Reading a nanobody interface with bacterial S23 ribosomal protein

The starting design is a nanobody that lies against helices of its target, bacterial S23 ribosomal protein, using all three CDR loops and part of its framework.

Target: MRKFKELQIWQLGIEITKAIYKIAEKLPKEERFGIRSQMTRAAVSIPTNIAEGSSRQSDVDFRRFLEIALGSLYELETQLIVLKELSIIDNKELDPIFEIIEQESKMINRFMSKVKTFSNSPTPKPQHLTPKTQPK

Starting nanobody: QVQLQESGGGLVQPGGSLRLSCAASGSISDDIFMGWYRQAPGKQREPVAISLSVDLTVYAEPVKGRFTISRDNAQNKVYLQMNSLKPEDTAVYYCWLENILSTGESWGQGTQVTVSS

Backbone model:
Amino acid sequence: MRKFKELQIWQLGIEITKAIYKIAEKLPKEERFGIRSQMTRAAVSIPTNIAEGSSRQSDVDFRRFLEIALGSLYELETQLIVLKELSIIDNKELDPIFEIIEQESKMINRFMSKVKTFSNSPTPKPQHLTPKTQPK
Amino acid sequence: QVQLQESGGGLVQPGGSLRLSCAASGSISDDIFMGWYRQAPGKQREPVAISLSVDLTVYAEPVKGRFTISRDNAQNKVYLQMNSLKPEDTAVYYCWLENILSTGESWGQGTQVTVSS
Repeated sequence: MRKFKELQIWQLGIEITKAIYKIAEKLPKEERFGIRSQMTRAAVSIPTNIAEGSSRQSDVDFRRFLEIALGSLYELETQLIVLKELSIIDNKELDPIFEIIEQESKMINRFMSKVKTFSNSPTPKPQHLTPKTQPK
Repeated sequence: QVQLQESGGGLVQPGGSLRLSCAASGSISDDIFMGWYRQAPGKQREPVAISLSVDLTVYAEPVKGRFTISRDNAQNKVYLQMNSLKPEDTAVYYCWLENILSTGESWGQGTQVTVSS
């Protein structure tokens, strides 16, 4: 949808993805099917889930997609930390990406917090776990 | 520092409509939430409608389908169209603005909406 392209969290997710593909080009070829593949998948997942969530009519669904995007962002951050700790990529190249990731995390959390403000569903208090999400 | 000025409150009969306006002035960042909260007598201030962006809005359940928030970024204004008003909508309505990257909030002085016969 054209409207999701106006969201700052989506735009920043695209910038993160671009930066990650540049880092991925610098990884050794033996990392192609390992951390390189995981990083690019995690990076693309961020704006993809924001876009899908923005198309949902339910605020609960929107928040859930933002949670998935945030999870992918933290997965990506962890992978970059691994590259840093193993000295595979120079810290000078990683530091700007970490700054963008921090900004994206703050923004996604702010969006989720505002969506949660309108949720008045109490925390579930299960005495028994009753399977009710299975249609069959 | 941001200043918010509400207008458009008043007395209306049940089933009626009102349109609230809020103008923001001062140092306004591009990355802001804008919206409306309300406080009925003896109750805590509660969110009514928030514009997360020009095209992305969230509403409190009691007002869904009756209230519509809209936003004019060129003029830094936010509006609340309130239709099918009920006595339980009686409250002071506050314009609200928050910078997304900080916790800096700004509040208007409030405008009274009274829904009564």

Numbering runs sequentially along each chain, without an antibody scheme. The binder's F33, L52, L56 and I100 gather around target F111, while its P47, I50, V58 and A60 surround target F118. Binder E98 forms salt bridges with target R110 and K114. All structures and outcomes are computed rather than measured, with each change judged from its modelled interface. Every variant is compared with the parent sequence, the best design up to that point.

What happens with F to L at position 33 in CDR1 and L to A at position 101 in CDR3?

Prediction: Computed affinity falls sharply, and no reliable pose emerges. In the parent, F33 rests against target R110, F111 and K114, and L101 against target Q103 and M107. Both replacements offer less nonpolar surface, so either could be responsible.

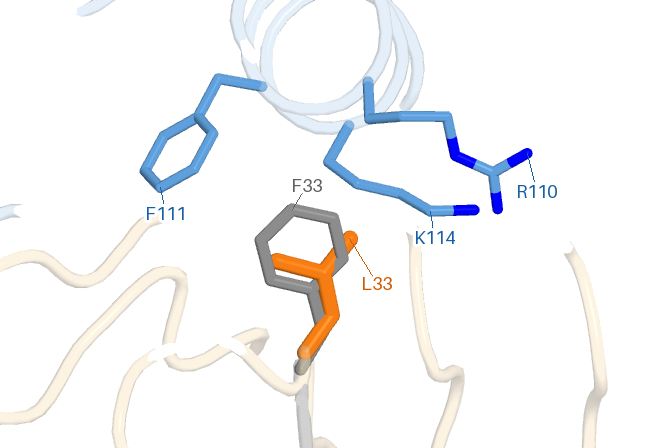
F to L at position 33, overlaid on the parent's pose, with the old side chain gray, the new one orange and target R110, F111 and K114 blue. These views use one predicted model apiece and draw its polar contacts as dashes; the description keeps to bonds found in a majority of the models.

How about D to W at position 55 in CDR2, with T to E at position 103 in CDR3?

Prediction: The calculation is essentially indifferent, and the parent stays. W55 keeps the contact with target K3 and adds packing and a hydrogen bond to target E6. Where threonine only grazed target R110, E103 forms a salt bridge. These plausible additions bring no evident net gain.

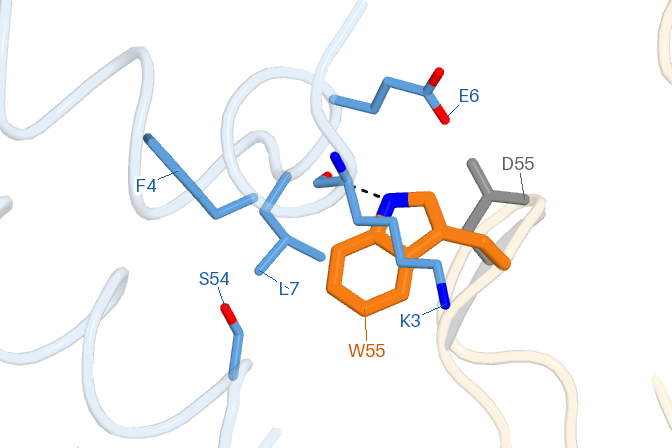
D to W at position 55, beside target K3, F4, E6 and L7.

What follows from D to N at position 31 in CDR1 and L to I at position 52 in CDR2?

Prediction: This variant is strongly disfavored by the calculation. The parent's D31 hydrogen-bonds to target Q8, and its L52 lies against target F111 and K114, but the variant cannot be placed with confidence. One mutation removes a charge and the other moves a branch toward the backbone. The contacts do not explain why such modest changes cost so much.

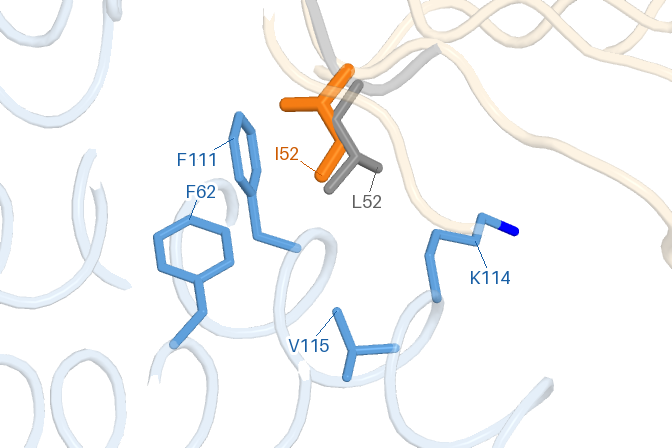
L to I at position 52, with target F62, F111, K114 and V115.

Within CDR3, what do I to E at position 100 and T to W at position 103 do?

Prediction: The nanobody is predicted to bind far more weakly, with no dependable pose. I100 normally covers target M107, R110 and F111. Burying a carboxylate on that largely nonpolar surface is probably costly, though a bulky tryptophan near target R110 may contribute.

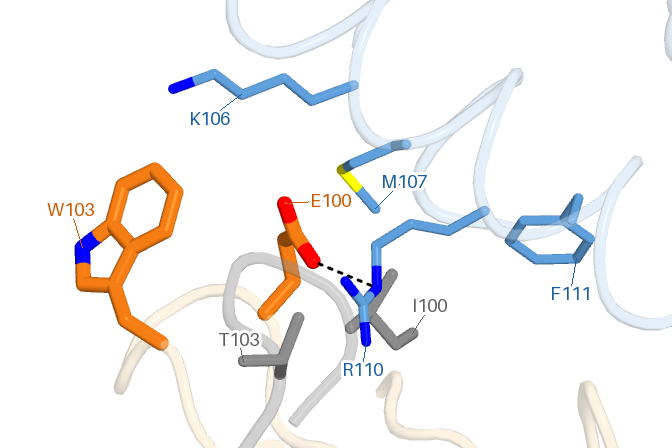
I to E at position 100 and T to W at position 103, with target M107, R110 and F111.

What if F to L at position 33 comes with L to F at position 101?

Prediction: The pair underperforms badly in silico, leaving the pose uncertain. The loss is large whether a ring or an alanine faces target Q103 and M107. Suspicion falls on the shared removal of the binder's aromatic contact with target F111, although that mutation is not isolated.

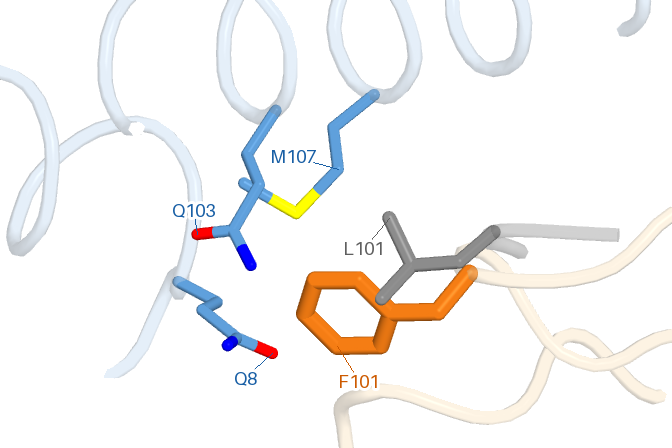
L to F at position 101, near target Q8, Q103 and M107.

Where do D to S at position 30 in CDR1 and L to I at position 101 lead?

Prediction: Modelled affinity is about unchanged, and neither mutation is kept. The binder gives up D30's faint touch on target Q8 and L101's packing on target Q103 and M107, with no stable replacements. Those contacts therefore seem dispensable here.

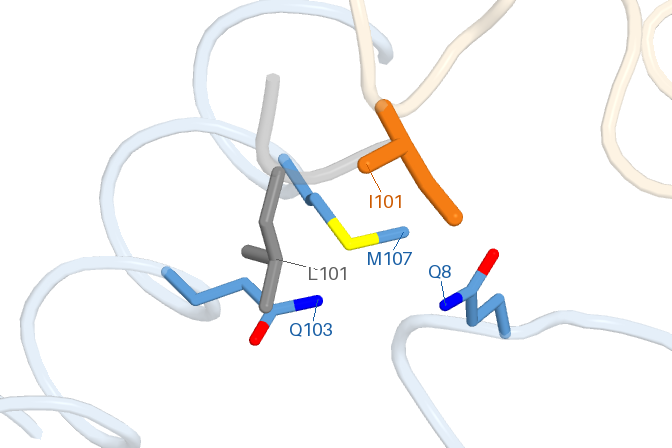
L to I at position 101, near target Q8, Q103 and M107.

How does CDR3 respond to L to F at position 101 and S to P at position 102?

Prediction: Expected binding is much weaker, and no trustworthy pose results. The parent's S102 makes a backbone hydrogen bond with target R110. Proline lacks an amide hydrogen and restricts the backbone, so it may distort this loop, though the larger neighbor could also interfere.

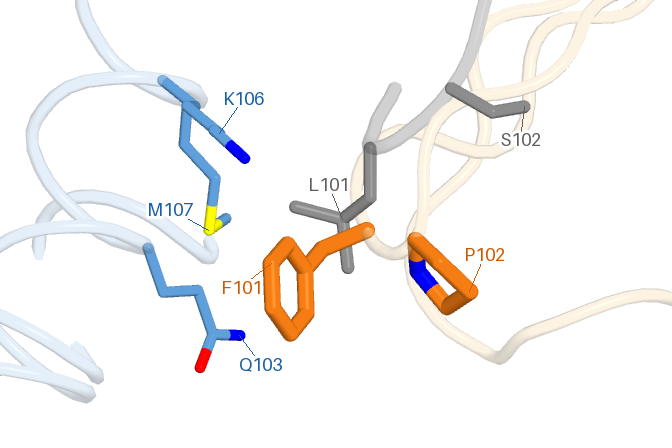
L to F at position 101 and S to P at position 102, with target Q103, K106 and M107.

What comes of L to D at position 52 and L to H at position 101?

Prediction: Computed affinity falls. L52 packs against target F111 and K114, whereas D52 only brushes target L7 and F111, suggesting that charge suits this patch poorly. H101 keeps target M107 and trades target Q103 for a hydrogen bond to target Q8. The pose also shifts, parting binder L56 from target L7.

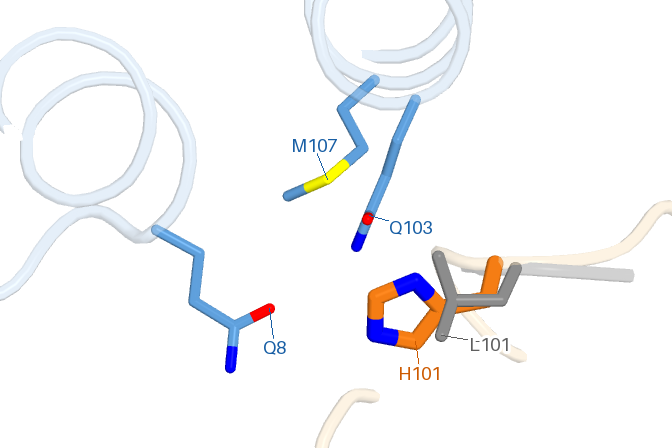
L to H at position 101, with the parent overlaid on the new pose near target Q8, Q103 and M107.

What is the effect of F to Y at position 33 and I to Y at position 100?

Prediction: Predicted affinity drops steeply, and the complex has no convincing pose. Both parent residues press on target R110 and F111. Tyrosine adds a hydroxyl at one position and a whole phenol ring at the other, which may be more bulk or polarity than this cluster can accommodate.

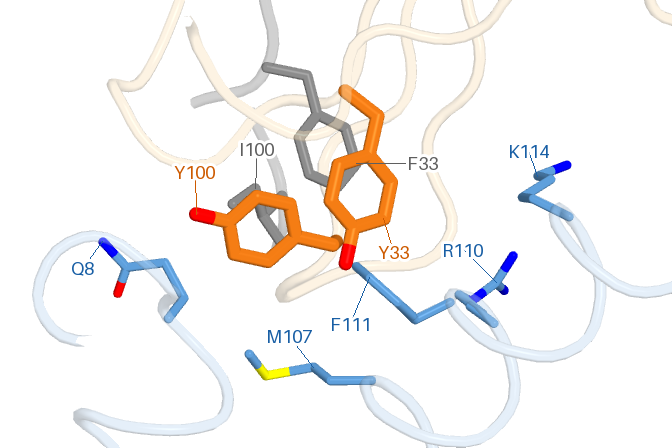
F to Y at position 33 and I to Y at position 100, with target M107, R110, F111 and K114.

And if L to D at position 52 accompanies Y to A at position 59, also in CDR2?

Prediction: The variant is disfavored by the calculation. In a shifted pose, D52 retains target F111 but loses target K114. Binder Y59 only skims target D59 and F118, and alanine still skims the latter. Both variants carrying D52 shift and pull binder L56 off target L7, which makes the aspartate the likelier cause.

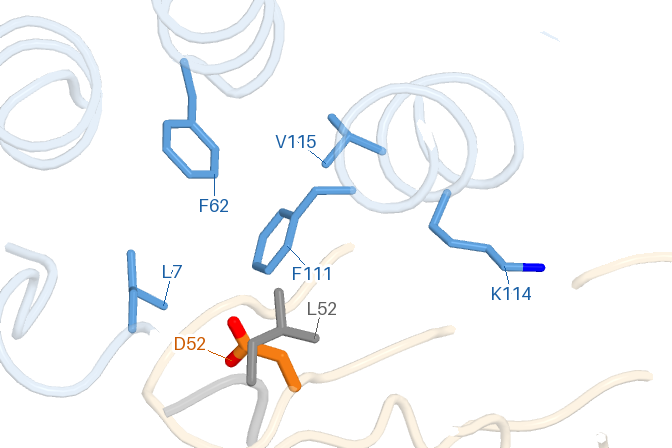
L to D at position 52, with target L7, F62, F111, K114 and V115.

What about Y to E at position 59 with L to M at position 101?

Prediction: This variant is predicted to bind more tightly and becomes the parent sequence. Little changes locally: E59 grazes target F118, and the flexible, nonpolar M101 meets target Q103 and M107 as leucine did. Elsewhere, binder Y37, I50 and V58 gain contacts with target F118, K114 and S119 respectively, while binder A60 and I100 stop packing against target F118 and R110. This resettling may account for the gain, but neither mutation can be credited alone.

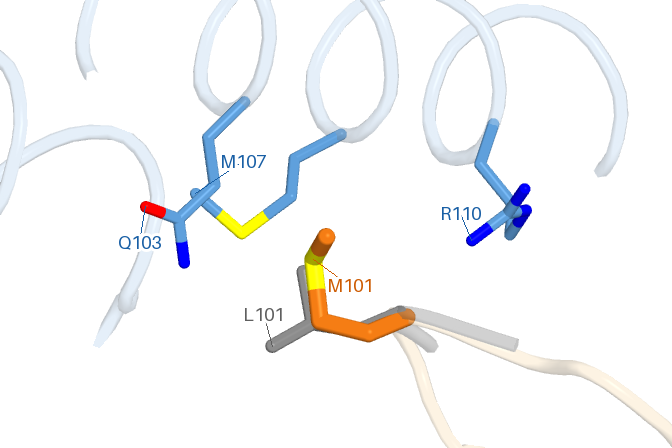
L to M at position 101, with the earlier binder overlaid on the new pose near target Q103, M107 and R110.

How do D to K at position 31 and D to S at position 55 fare?

Prediction: Computed affinity rises, and both mutations are carried forward. K31 lies against target Q8, as the aspartate did. D55 holds a negative charge close to target E6, whereas S55 hydrogen-bonds to that glutamate, including through the backbone, and keeps target K3. Binder S53 gains a hydrogen bond to target E6 too. Trading repulsion for hydrogen bonds plausibly helps, although binder D30 now approaches the same glutamate. The earlier tryptophan variant also removed the charge at position 55 without a net gain, so size or the accompanying mutation may matter.

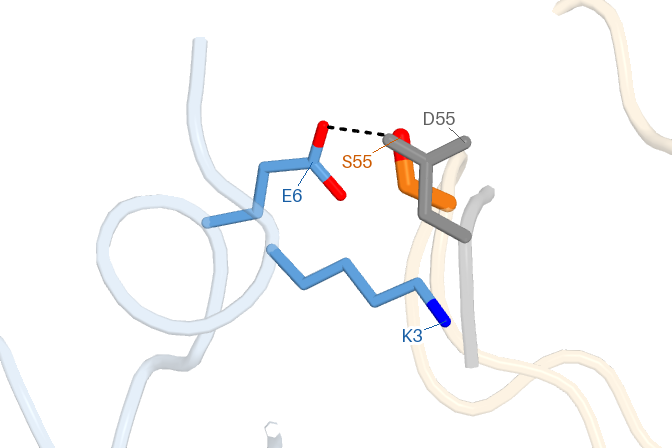
D to S at position 55, beside target K3 and E6.

Back in CDR3, what follows from S to T at position 102 and T to G at position 103?

Prediction: The pair outperforms the parent in silico and takes its place. S102 by now only brushes target R110, whereas T102 makes a backbone hydrogen bond with it. Position 103 stays in marginal contact with that arginine, and binder M101 leaves target M107. Glycine's freedom and threonine's branching may help the loop present its backbone, though their roles cannot be separated.

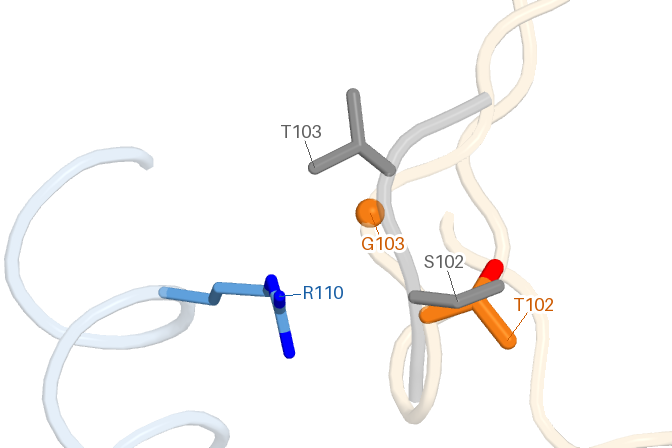
S to T at position 102 and T to G at position 103, beside target R110.

What happens with K to Y at position 31 and I to D at position 100?

Prediction: The calculation strongly disfavors this variant. Y31 fails to hold the lysine's contact with target Q8. D100 keeps a backbone hydrogen bond to target R110 but gives up isoleucine's packing on target M107 and F111, and binder T102 loses its bond to the arginine. New contacts from binder I32 and A60 evidently do not compensate. As with glutamate, an acid at position 100 seems a poor match for this nonpolar surface.

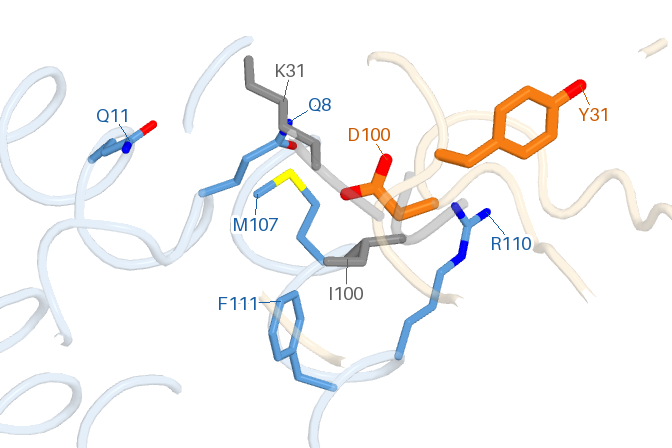
K to Y at position 31 and I to D at position 100, with target Q8, M107, R110 and F111.

Where do E to P at position 98 and T to M at position 102, both in CDR3, lead?

Prediction: Modelled binding is far weaker, and no pose can be trusted. Proline cannot replace E98's salt bridges to target R110 and K114, and it may bend the backbone as well. Methionine could also disturb the hydrogen bond that T102 makes with target R110.

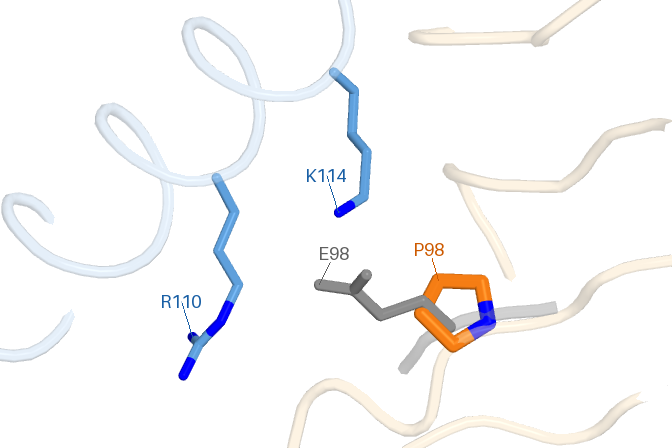
E to P at position 98, overlaid on the parent's pose beside target R110 and K114.

How about I to Q at position 50 in CDR2, with G to K at position 103?

Prediction: This pair underperforms by a wide margin in silico, and its placement is unresolved. I50 sits against target K114 and F118, where a polar amide probably fits less well than a hydrocarbon. Lysine would bring a positive charge near target R110 and remove glycine's flexibility, so either mutation could do harm.

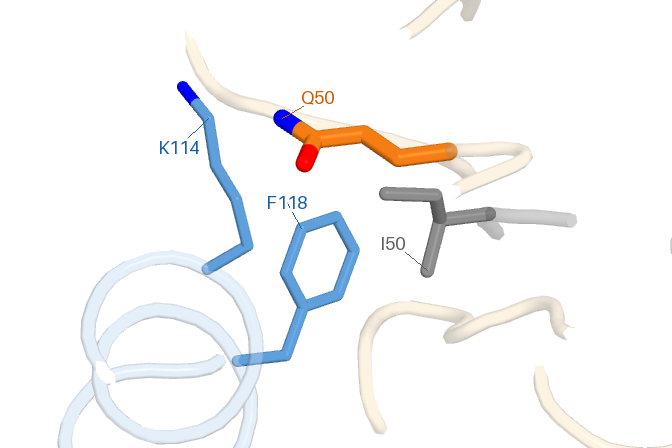
I to Q at position 50, beside target K114 and F118.

What comes of F to S at position 33 and I to L at position 100?

Prediction: Predicted affinity falls a long way. L100 reproduces isoleucine's contacts with target M107, F111 and R110. S33, however, keeps none of the ring's packing on target R110, F111 and K114, and binder E98 loses its salt bridge to target R110. Despite added packing from binder L56 and M101, the missing ring looks like the main cost.

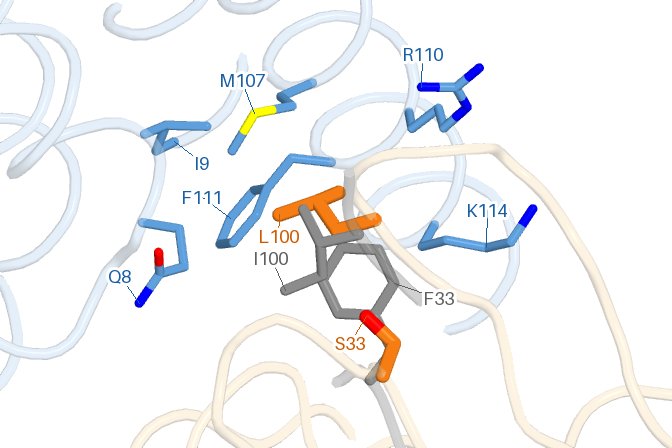
F to S at position 33 and I to L at position 100, with target M107, R110, F111 and K114.

What do V to E at position 58 in CDR2 and M to I at position 101 do?

Prediction: The variant is predicted to bind more weakly. V58 nestles against target D59, F118 and S119, whereas E58 loses that packing and sets its negative charge beside target D59. The salt bridge from binder K64 to that aspartate disappears too. I101 loses a backbone hydrogen bond to target Q103 but still touches it, keeps the bond to target R110 and adds target M107. Repulsion and lost packing at position 58 are the likelier explanation.

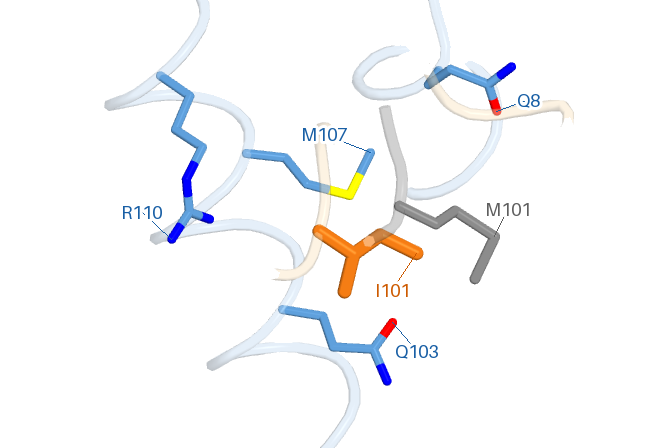
M to I at position 101, near target Q8, Q103, M107 and R110.

The best design overall is predicted to bind far more tightly than the start, with a confidently modelled interface. It carries D to K at position 31, D to S at position 55, Y to E at position 59, L to M at position 101, S to T at position 102 and T to G at position 103.

Final nanobody: QVQLQESGGGLVQPGGSLRLSCAASGSISDKIFMGWYRQAPGKQREPVAISLSVSLTVEAEPVKGRFTISRDNAQNKVYLQMNSLKPEDTAVYYCWLENIMTGGESWGQGTQVTVSS

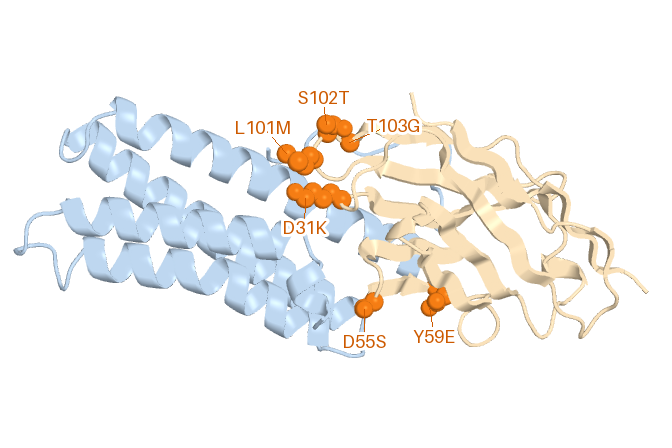
The whole final complex, with the target pale blue, the binder pale orange and the side chains that differ from the start as orange spheres.

So what does this target want from a binder? Because the mutations come in pairs, preferences at single positions are inferences. The predictions favor a nonpolar core over target M107, F111 and F118: phenylalanine at binder position 33 and aliphatic side chains at 50, 52, 58 and 100, supported by framework Y37 and P47. They also favor keeping binder E98 paired with target R110 and K114. At the rim, they favor a small, neutral hydrogen-bonding residue at 55 facing target E6, and threonine and glycine at 102 and 103, in a loop that makes backbone hydrogen bonds with target R110. Position 101 tolerates leucine, isoleucine or methionine.

The calculation disfavors variants that replace binder F33, put acids at 52, 58 or 100, make position 50 polar, or introduce proline at 98 or 102. Even conservative swaps around target F111 appear in strongly disfavored variants, so the predictions favor preserving the core and tuning its edges.